The site on this target, an acyl carrier protein family member from Sporomusaceae, poses a mixed chemical problem. Acidic side chains lie beside nonpolar helical surface, so a binder has to cover the hydrocarbon without stranding the charges. The binder here is a nanobody, numbered sequentially along its chain, as is the target. Structures and shifts in binding alike are computed from modelled interfaces, not measured.

Target: MDKFLEVLAEVLDTEAQFTMDTVLKTIEEWDSLSVVSFAAMADIEYGKKLVASDIKKAQTVKDLYNLVAVE

Starting nanobody: QVQLVESGGGSVQAGGSLRLSCVASGDTFSIYITGWFRQAPGKEREGVAALIIANGFTYYADSVKGRFTVSLDNAKNTVYLQMNSLKPEDTALYYCAASRSVSARAFLREKELYWGQGTQVTVSA

Folding the sequences together gives this model.
């Protein structure tokens, strides 16, 4: 089970199931609150300091994963 | 295992100001969101303000934007709510809350929060 997907579901406070290919706009809970919470999670869990503009450019769940998993 | 103690409530006339304080103690490691809710007589409890500690993001209910300010003093484990331009409609029992989740949505949905006992704010016309 992909730990990133579990952490993302917790950030979104959702029971929705998604995969790396899921389009973020299809997730009802993906909004400005989620962007801010994702930025906080990225810092706490992955040590990545992201800005909101970079997170807002993501189109899929995989795009979010690549923001925290890059090298 | 987190204790939250509110103070600063009281009675004021419309147009007045109050500052609420909430001191956290106990196992405060991994508290990521803190903020304030209120419940007026006969109404459901509503989120008033929230602060995400890691990035400083704040949330305010539309009814209080521009009048209320949430802030944090990490050295004192204290969150504040500065309430200006108070209206009779602000009369309520005010609660401090804290969360171990980074999800602001979960916080506003009141999921698994630590709560204080509340402090009364009364605003007379």
């Amino acid at each position: 089970m992909d730990k990133f997907l579990e952490v993302l579901a917790e950030v979104l406070d959702t029971e929705a199931q998604f995969t790396m290919d899921t389009v973020l706009k299809t997730i009802e809970e993906w909004d400005s609150l989620s962007v801010v919470s994702f930025a906080a999670m990225a810092d706490i869990e992955y040590g990545k300091k992201l800005v909101a503009s970079d997170i807002k450019k993501a189109q899929t769940v995989k795009d979010l994963y690549n923001l925290v998993a890059v090298e | 295992q987190v204790q939250l103690v509110e103070s600063g409530g009281g009675s004021v006339q419309a147009g007045g100001s109050l500052r609420l304080s909430c001191v956290a103690s106990g196992d405060t490691f991994s508290i990521y969101i803190t903020g304030w809710f209120r419940q007026a007589p006969g109404k459901e409890r509503e989120g008033v303000a929230a602060l995400i500690i890691a990035n400083g993001f704040t949330y305010y209910a539309d009814s209080v934007k521009g009048r209320f300010t949430v802030s944090l003093d990490n050295a004192k484990n204290t969150v504040y709510l500065q309430m200006n331009s108070l209206k009779p409609e602000d009369t309520a029992l005010y609660y401090c809350a804290a969360s171990r989740s980074v999800s602001a949505r979960a916080f506003l949905r009141e999921k698994e929060l630590y709560w204080g006992q509340g402090t009364q704010v009364t605003v007379s016309a």

Each step makes changes to the nanobody and compares the result with the working design, the best so far.

## Step 1: positions 55 and 57

In CDR2, Asn55 hydrogen-bonds to the backbone of target Val36, and Phe57 rests against target Leu33 and Val36. Does N55M+F57I tend to improve or spoil binding?

Prediction: it seems to do neither, and is not kept. Met55 gives up the hydrogen bond but reaches target Ala39 and Ala40. Ile57 touches only Val36, while binder Ala104 picks up Leu33. Gains and losses may cancel.

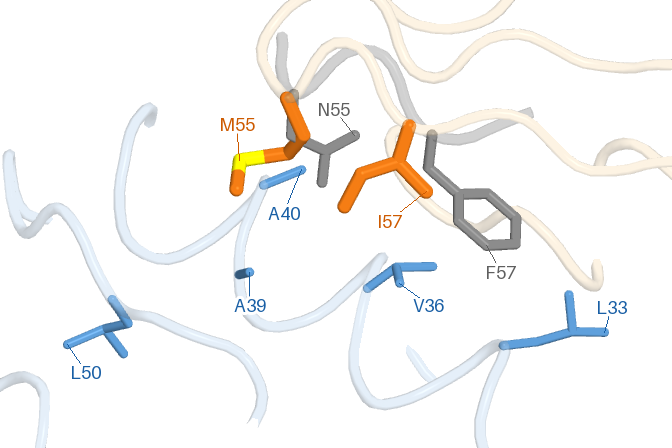
N55M+F57I near target Leu33, Val36, Ala39 and Ala40, with old side chains gray, new ones orange and target residues blue. Each close-up shows one of several predicted models, with close polar atoms joined by dashes; a bond that most other predictions lack is treated as absent in the text.

## Step 2: position 57

Phe57 still spans target Leu33 and Val36. How is binding affected by F57P alone?

Prediction: it isn't, really, so Phe57 stays. Proline retains only the Val36 contact, suggesting that the ring's reach to Leu33 adds little.

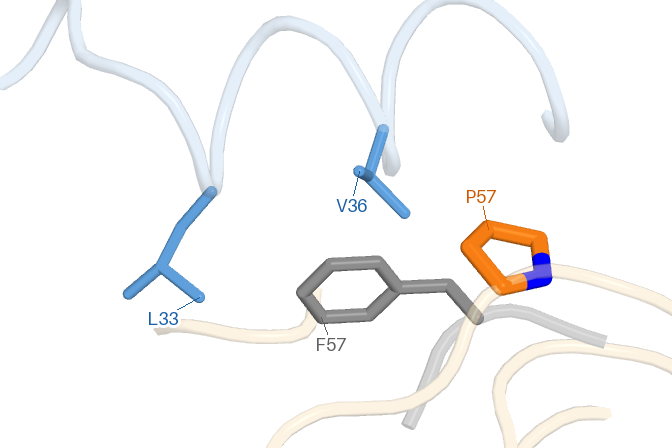
F57P beside target Leu33 and Val36.

## Step 3: position 106

Ala106, in CDR3, lies against target Asp13. How would you characterise the effect of A106R?

Prediction: favourable; binding improves, and this becomes the working design. Arg106 forms a salt bridge with Asp13 and also touches target Glu10. A long, positive side chain likely suits this acidic patch.

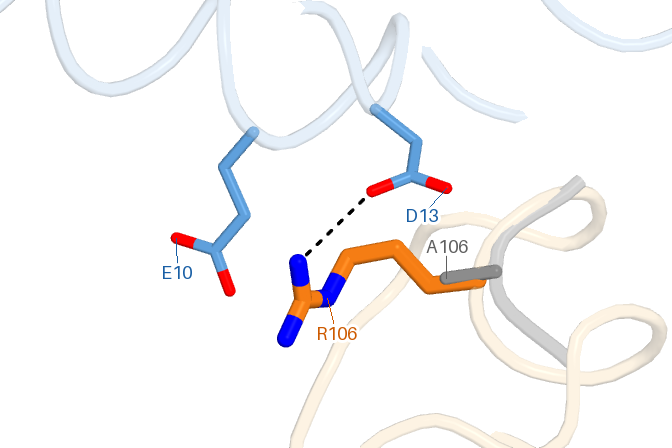
A106R beside target Glu10 and Asp13.

## Step 4: positions 103 and 111

In CDR3, Ser103 touches target Val11 and hydrogen-bonds to its backbone, while Lys111 forms a salt bridge with target Asp13. Does S103R+K111Q make the binder stick better?

Prediction: no, binding becomes far worse, and the pair is dropped. The model cannot place the binder reliably. Crowding at 103 or the lost charge at 111 could be responsible.

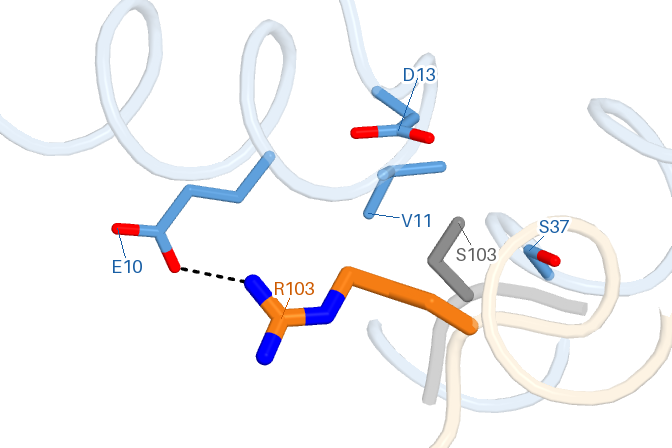
S103R near target Glu10, Val11, Asp13 and Ser37.

## Step 5: positions 106 and 108

Arg106 pairs with target Asp13 and touches Glu10; its CDR3 neighbour Leu108 just grazes target Leu33. Is R106Y+L108K an upgrade?

Prediction: no, a large downgrade, so it is discarded. No dependable binding arrangement emerges. Tyrosine cannot form a salt bridge and lysine may bring charge near a nonpolar residue, but their effects cannot be separated.

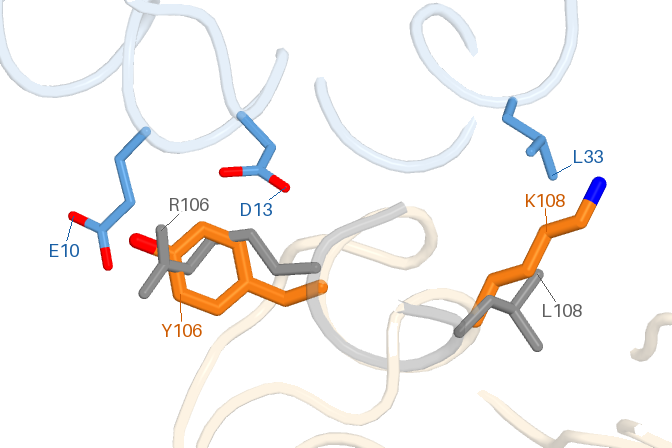
R106Y+L108K with target Glu10, Asp13 and Leu33.

## Step 6: position 28

Thr28, in CDR1, has no lasting contact with the target. Does T28V tend to improve or spoil binding?

Prediction: apparently neither, and Thr28 stays. Valine also remains clear of the target, which probably explains the indifference.

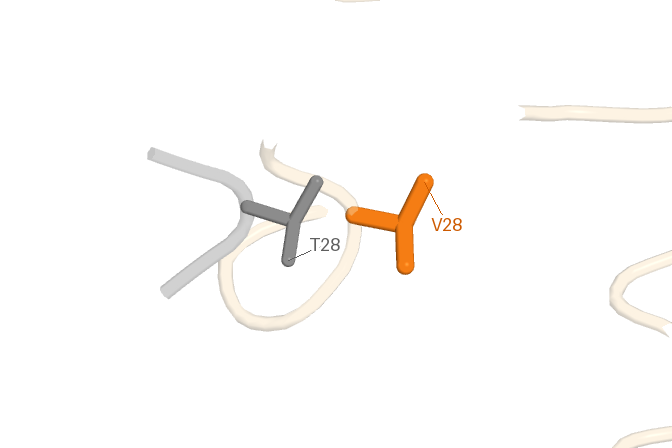
T28V, with no target residue near enough to draw.

## Step 7: position 103

Ser103 sits against target Val11, hydrogen-bonded to its backbone. How is binding affected by S103V?

Prediction: very negatively, so serine remains. Val103 touches target Glu10 and Val11 but has no hydroxyl to bond with. Binder Asn55 and Val102 also lose their hydrogen bonds to target Val36 and Ser37. Although Val102 now meets target Ile44 and Leu108 settles against Leu33, this extra packing seems poor compensation.

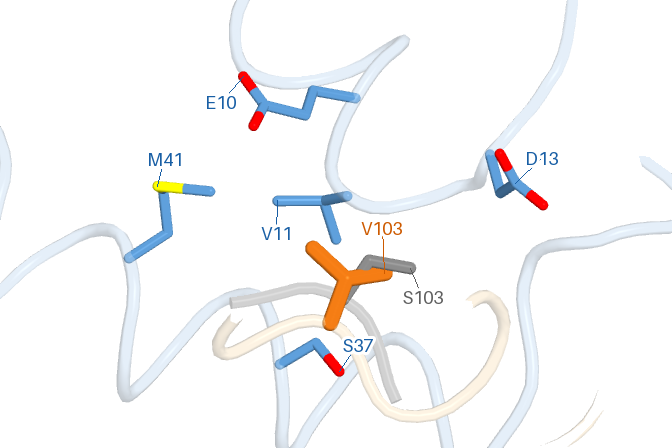
S103V among target Glu10, Val11, Asp13, Ser37 and Met41.

## Step 8: position 104

The backbone of Ala104, in CDR3, hydrogen-bonds to target Ser37. What is the effect of A104D?

Prediction: strongly unfavourable; binding suffers, and the change is dropped. The nanobody docks differently, leaving Asp104 without a persistent partner. A carboxylate is probably costly to bury near target Leu33, on an already acidic protein.

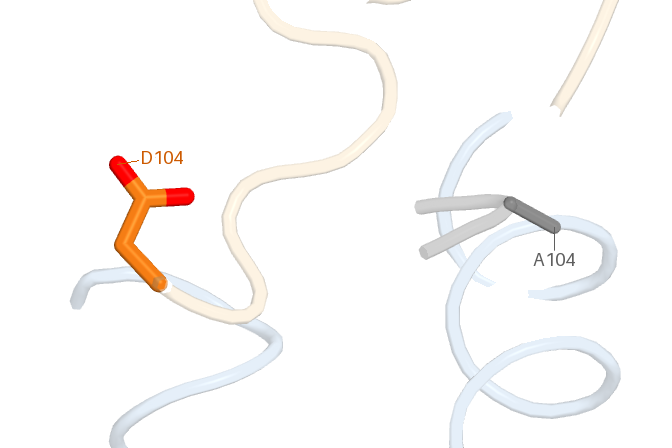
A104D, with the old binder laid onto the new pose and no target residue close enough to show.

## Step 9: positions 55 and 57

Asn55 bonds to the backbone of target Val36, and Phe57 covers target Leu33 and Val36. Does N55L+F57Y make the binder stick better?

Prediction: yes, binding improves, and both changes enter the working design. Leu55 lies against target Ala39 and Ala40, and Tyr57 against Val36. Leucine may fit the small alanines well, but Met55 and Ile57 reached the same residues in step 1 without benefit, so the contacts alone do not explain the gain.

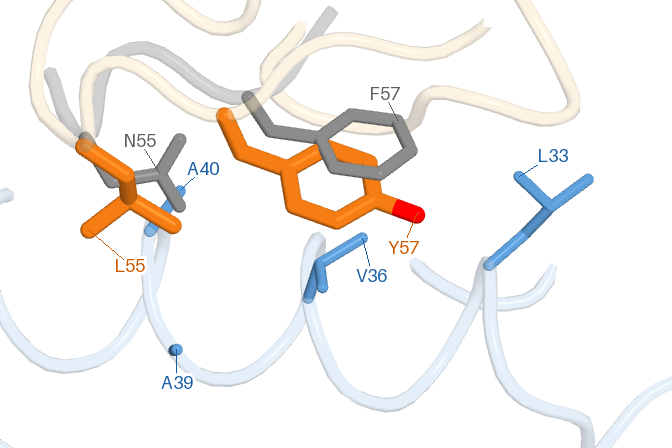
N55L+F57Y beside target Leu33, Val36, Ala39 and Ala40.

## Step 10: positions 32 and 104

Tyr32, in CDR1, leans on target Ile44, and Ala104 makes its backbone hydrogen bond to target Ser37. Is Y32R+A104L an upgrade?

Prediction: yes, an upgrade, and both are carried forward. Arg32 still meets Ile44, while Leu104 keeps the hydrogen bond and adds contact with target Leu33. In CDR2, binder Ala54 now reaches Ile44 and Tyr59 reaches Leu33. Fuller coverage of nonpolar surface is a plausible reason, though neither change can be credited alone.

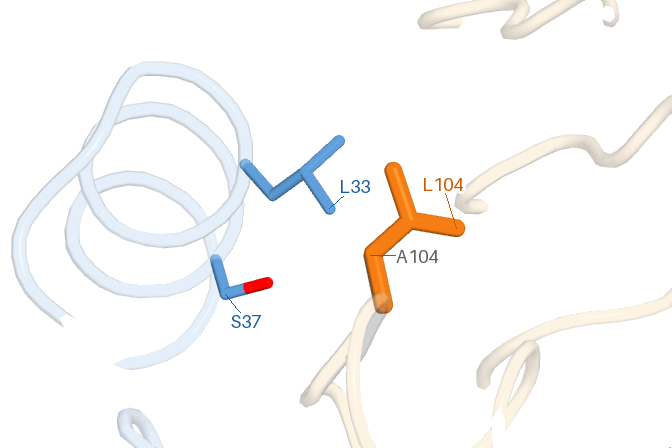
A104L beside target Leu33 and Ser37.

## Step 11: positions 103 and 104

Ser103 bonds to the backbone of target Val11; Leu104 touches target Leu33 and bonds to Ser37. Does S103D+L104Y tend to improve or spoil binding?

Prediction: it spoils it badly, and the working design stands. The model finds no convincing placement. Aspartate may be repelled by the acidic patch, or tyrosine may be too bulky.

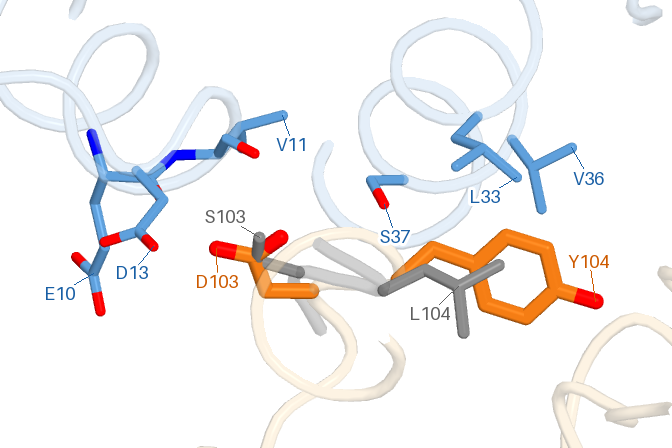
S103D+L104Y among target Val11, Asp13, Leu33, Val36 and Ser37.

## Step 12: positions 103 and 105

Ser103 holds the backbone of target Val11. Arg105, also in CDR3, forms a salt bridge with target Asp31, hydrogen-bonds to Ser34 and the backbones of Leu12 and Glu29, and lies against Asp13 and Glu29. How is binding affected by S103A+R105L?

Prediction: very negatively, so neither is kept. Ala103 touches Val11 without bonding, and Leu105 merely brushes its surroundings. Binder Leu55 gains contact with target Val36, but the loss of polar bonds at both positions probably dominates.

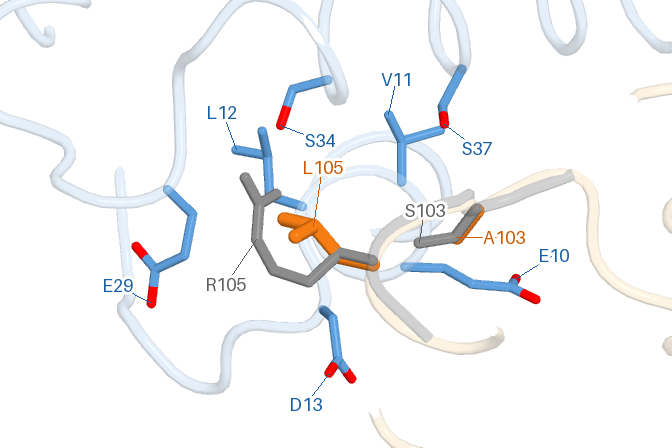
S103A+R105L among target Val11, Leu12, Asp13, Glu29 and Ser34.

## Step 13: positions 59 and 106

Tyr59 touches target Leu33, and Arg106 makes its salt bridge with target Asp13. How would you characterise Y59M+R106L?

Prediction: unfavourable; binding suffers, and the pair is set aside. Met59 and Leu106 touch the same partners, and binder Leu104 and Arg109 gain packing with target Val36 and Asp13, respectively. The missing salt bridge is the likeliest cause, in line with step 3, though Met59 may contribute.

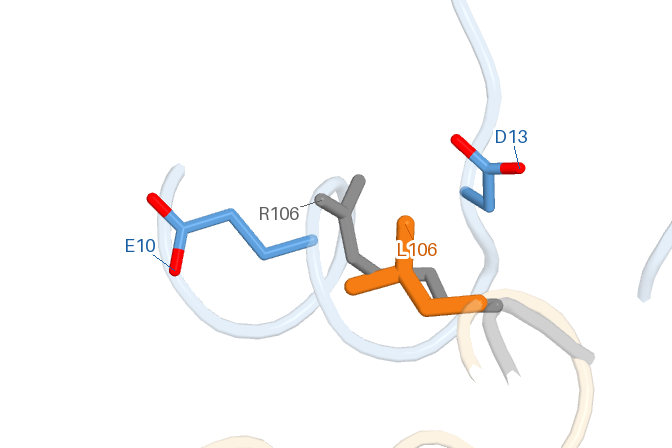
R106L near target Glu10 and Asp13.

## Step 14: positions 32 and 104

Arg32 rests on target Ile44, while Leu104 meets target Leu33 and bonds to Ser37. Does R32W+L104F make the binder stick better?

Prediction: no, binding gets much worse, and both are dropped. Those contacts all survive, and Phe104 even adds target Val36, so the contacts leave the result unexplained. Either ring might fit awkwardly.

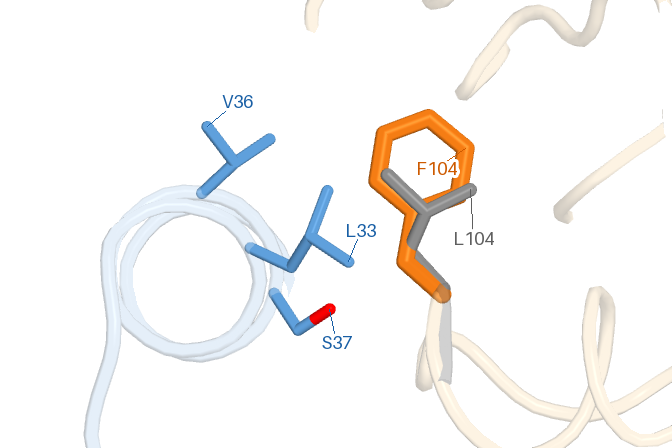
L104F beside target Leu33, Val36 and Ser37.

## Step 15: position 109

Arg109, in CDR3, grips target Asp13 through a salt bridge and a hydrogen bond to its backbone. Is R109Y an upgrade?

Prediction: no, a steep downgrade, so arginine stays. Tyr109 fails to engage the target, and binder Arg105 loses its hydrogen bonds to target Leu12 and Ser34. Arg109 thus seems to steady its neighbour as well as supplying charge.

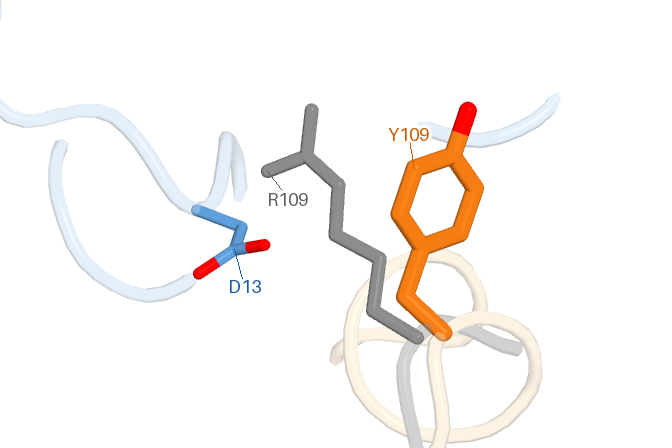
R109Y near target Asp13.

## Step 16: positions 108 and 109

Leu108 only skims target Leu33, and Arg109 is paired with target Asp13. Does L108M+R109E tend to improve or spoil binding?

Prediction: it spoils it severely, and is not kept. Met108 has no stable contact, and Glu109 puts negative charge beside Asp13. Binder Ser103 loses packing with target Val11, as do Arg105 and Lys111 with Asp13. Repulsion probably loosens the loop, although the charge reversal is not tested alone.

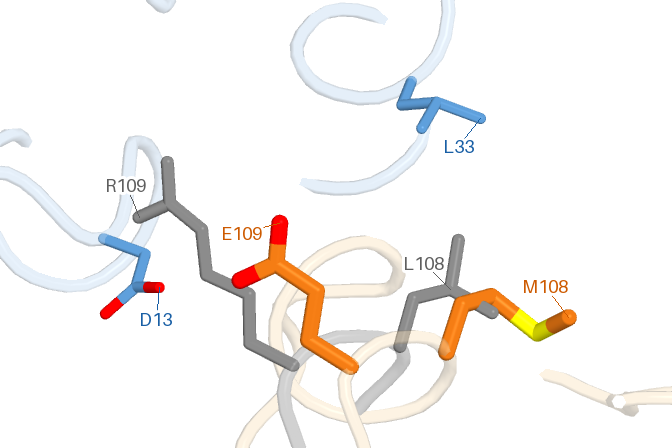
L108M+R109E with target Asp13 and Leu33.

## The resulting design

The best design is the one from step 10, carrying Y32R+N55L+F57Y+A104L+A106R. It is predicted to bind far better than the starting nanobody, and its interface is modelled with confidence.

Final nanobody: QVQLVESGGGSVQAGGSLRLSCVASGDTFSIRITGWFRQAPGKEREGVAALIIALGYTYYADSVKGRFTVSLDNAKNTVYLQMNSLKPEDTALYYCAASRSVSLRRFLREKELYWGQGTQVTVSA

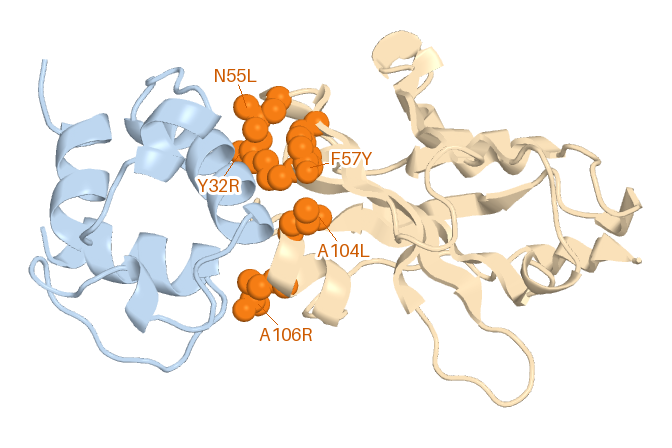
The whole final complex, with the target pale blue, the binder pale orange and side chains that differ from the start as orange spheres.

## What this target wants

The predictions favour positive charge and hydrogen-bond donors in CDR3. Binder Arg106, Arg109 and Lys111 surround target Asp13, while Arg105 ties target Asp31 to nearby backbone and Ser34. Position 103 appears to need serine's small hydroxyl for the backbone of target Val11, since every variant replacing it is predicted to bind far worse. The backbones of binder Val102 and Leu104 anchor the loop to target Ser37.

On the helical surface, the predictions favour well-fitted nonpolar contact: binder Leu104 and Tyr59 on target Leu33, Tyr57 on Val36, Leu55 on Ala39 and Ala40, Val102 on Ala40 and Met41, and Arg32 and Ala54 on Ile44. Position 57 tolerates varied side chains, and position 28 seems uninvolved.

The predictions argue against acidic residues at binder positions 103, 104 and 109, and against trading the CDR3 arginines for uncharged side chains. Aromatic rings at 104 also look risky, though they appear only alongside other changes.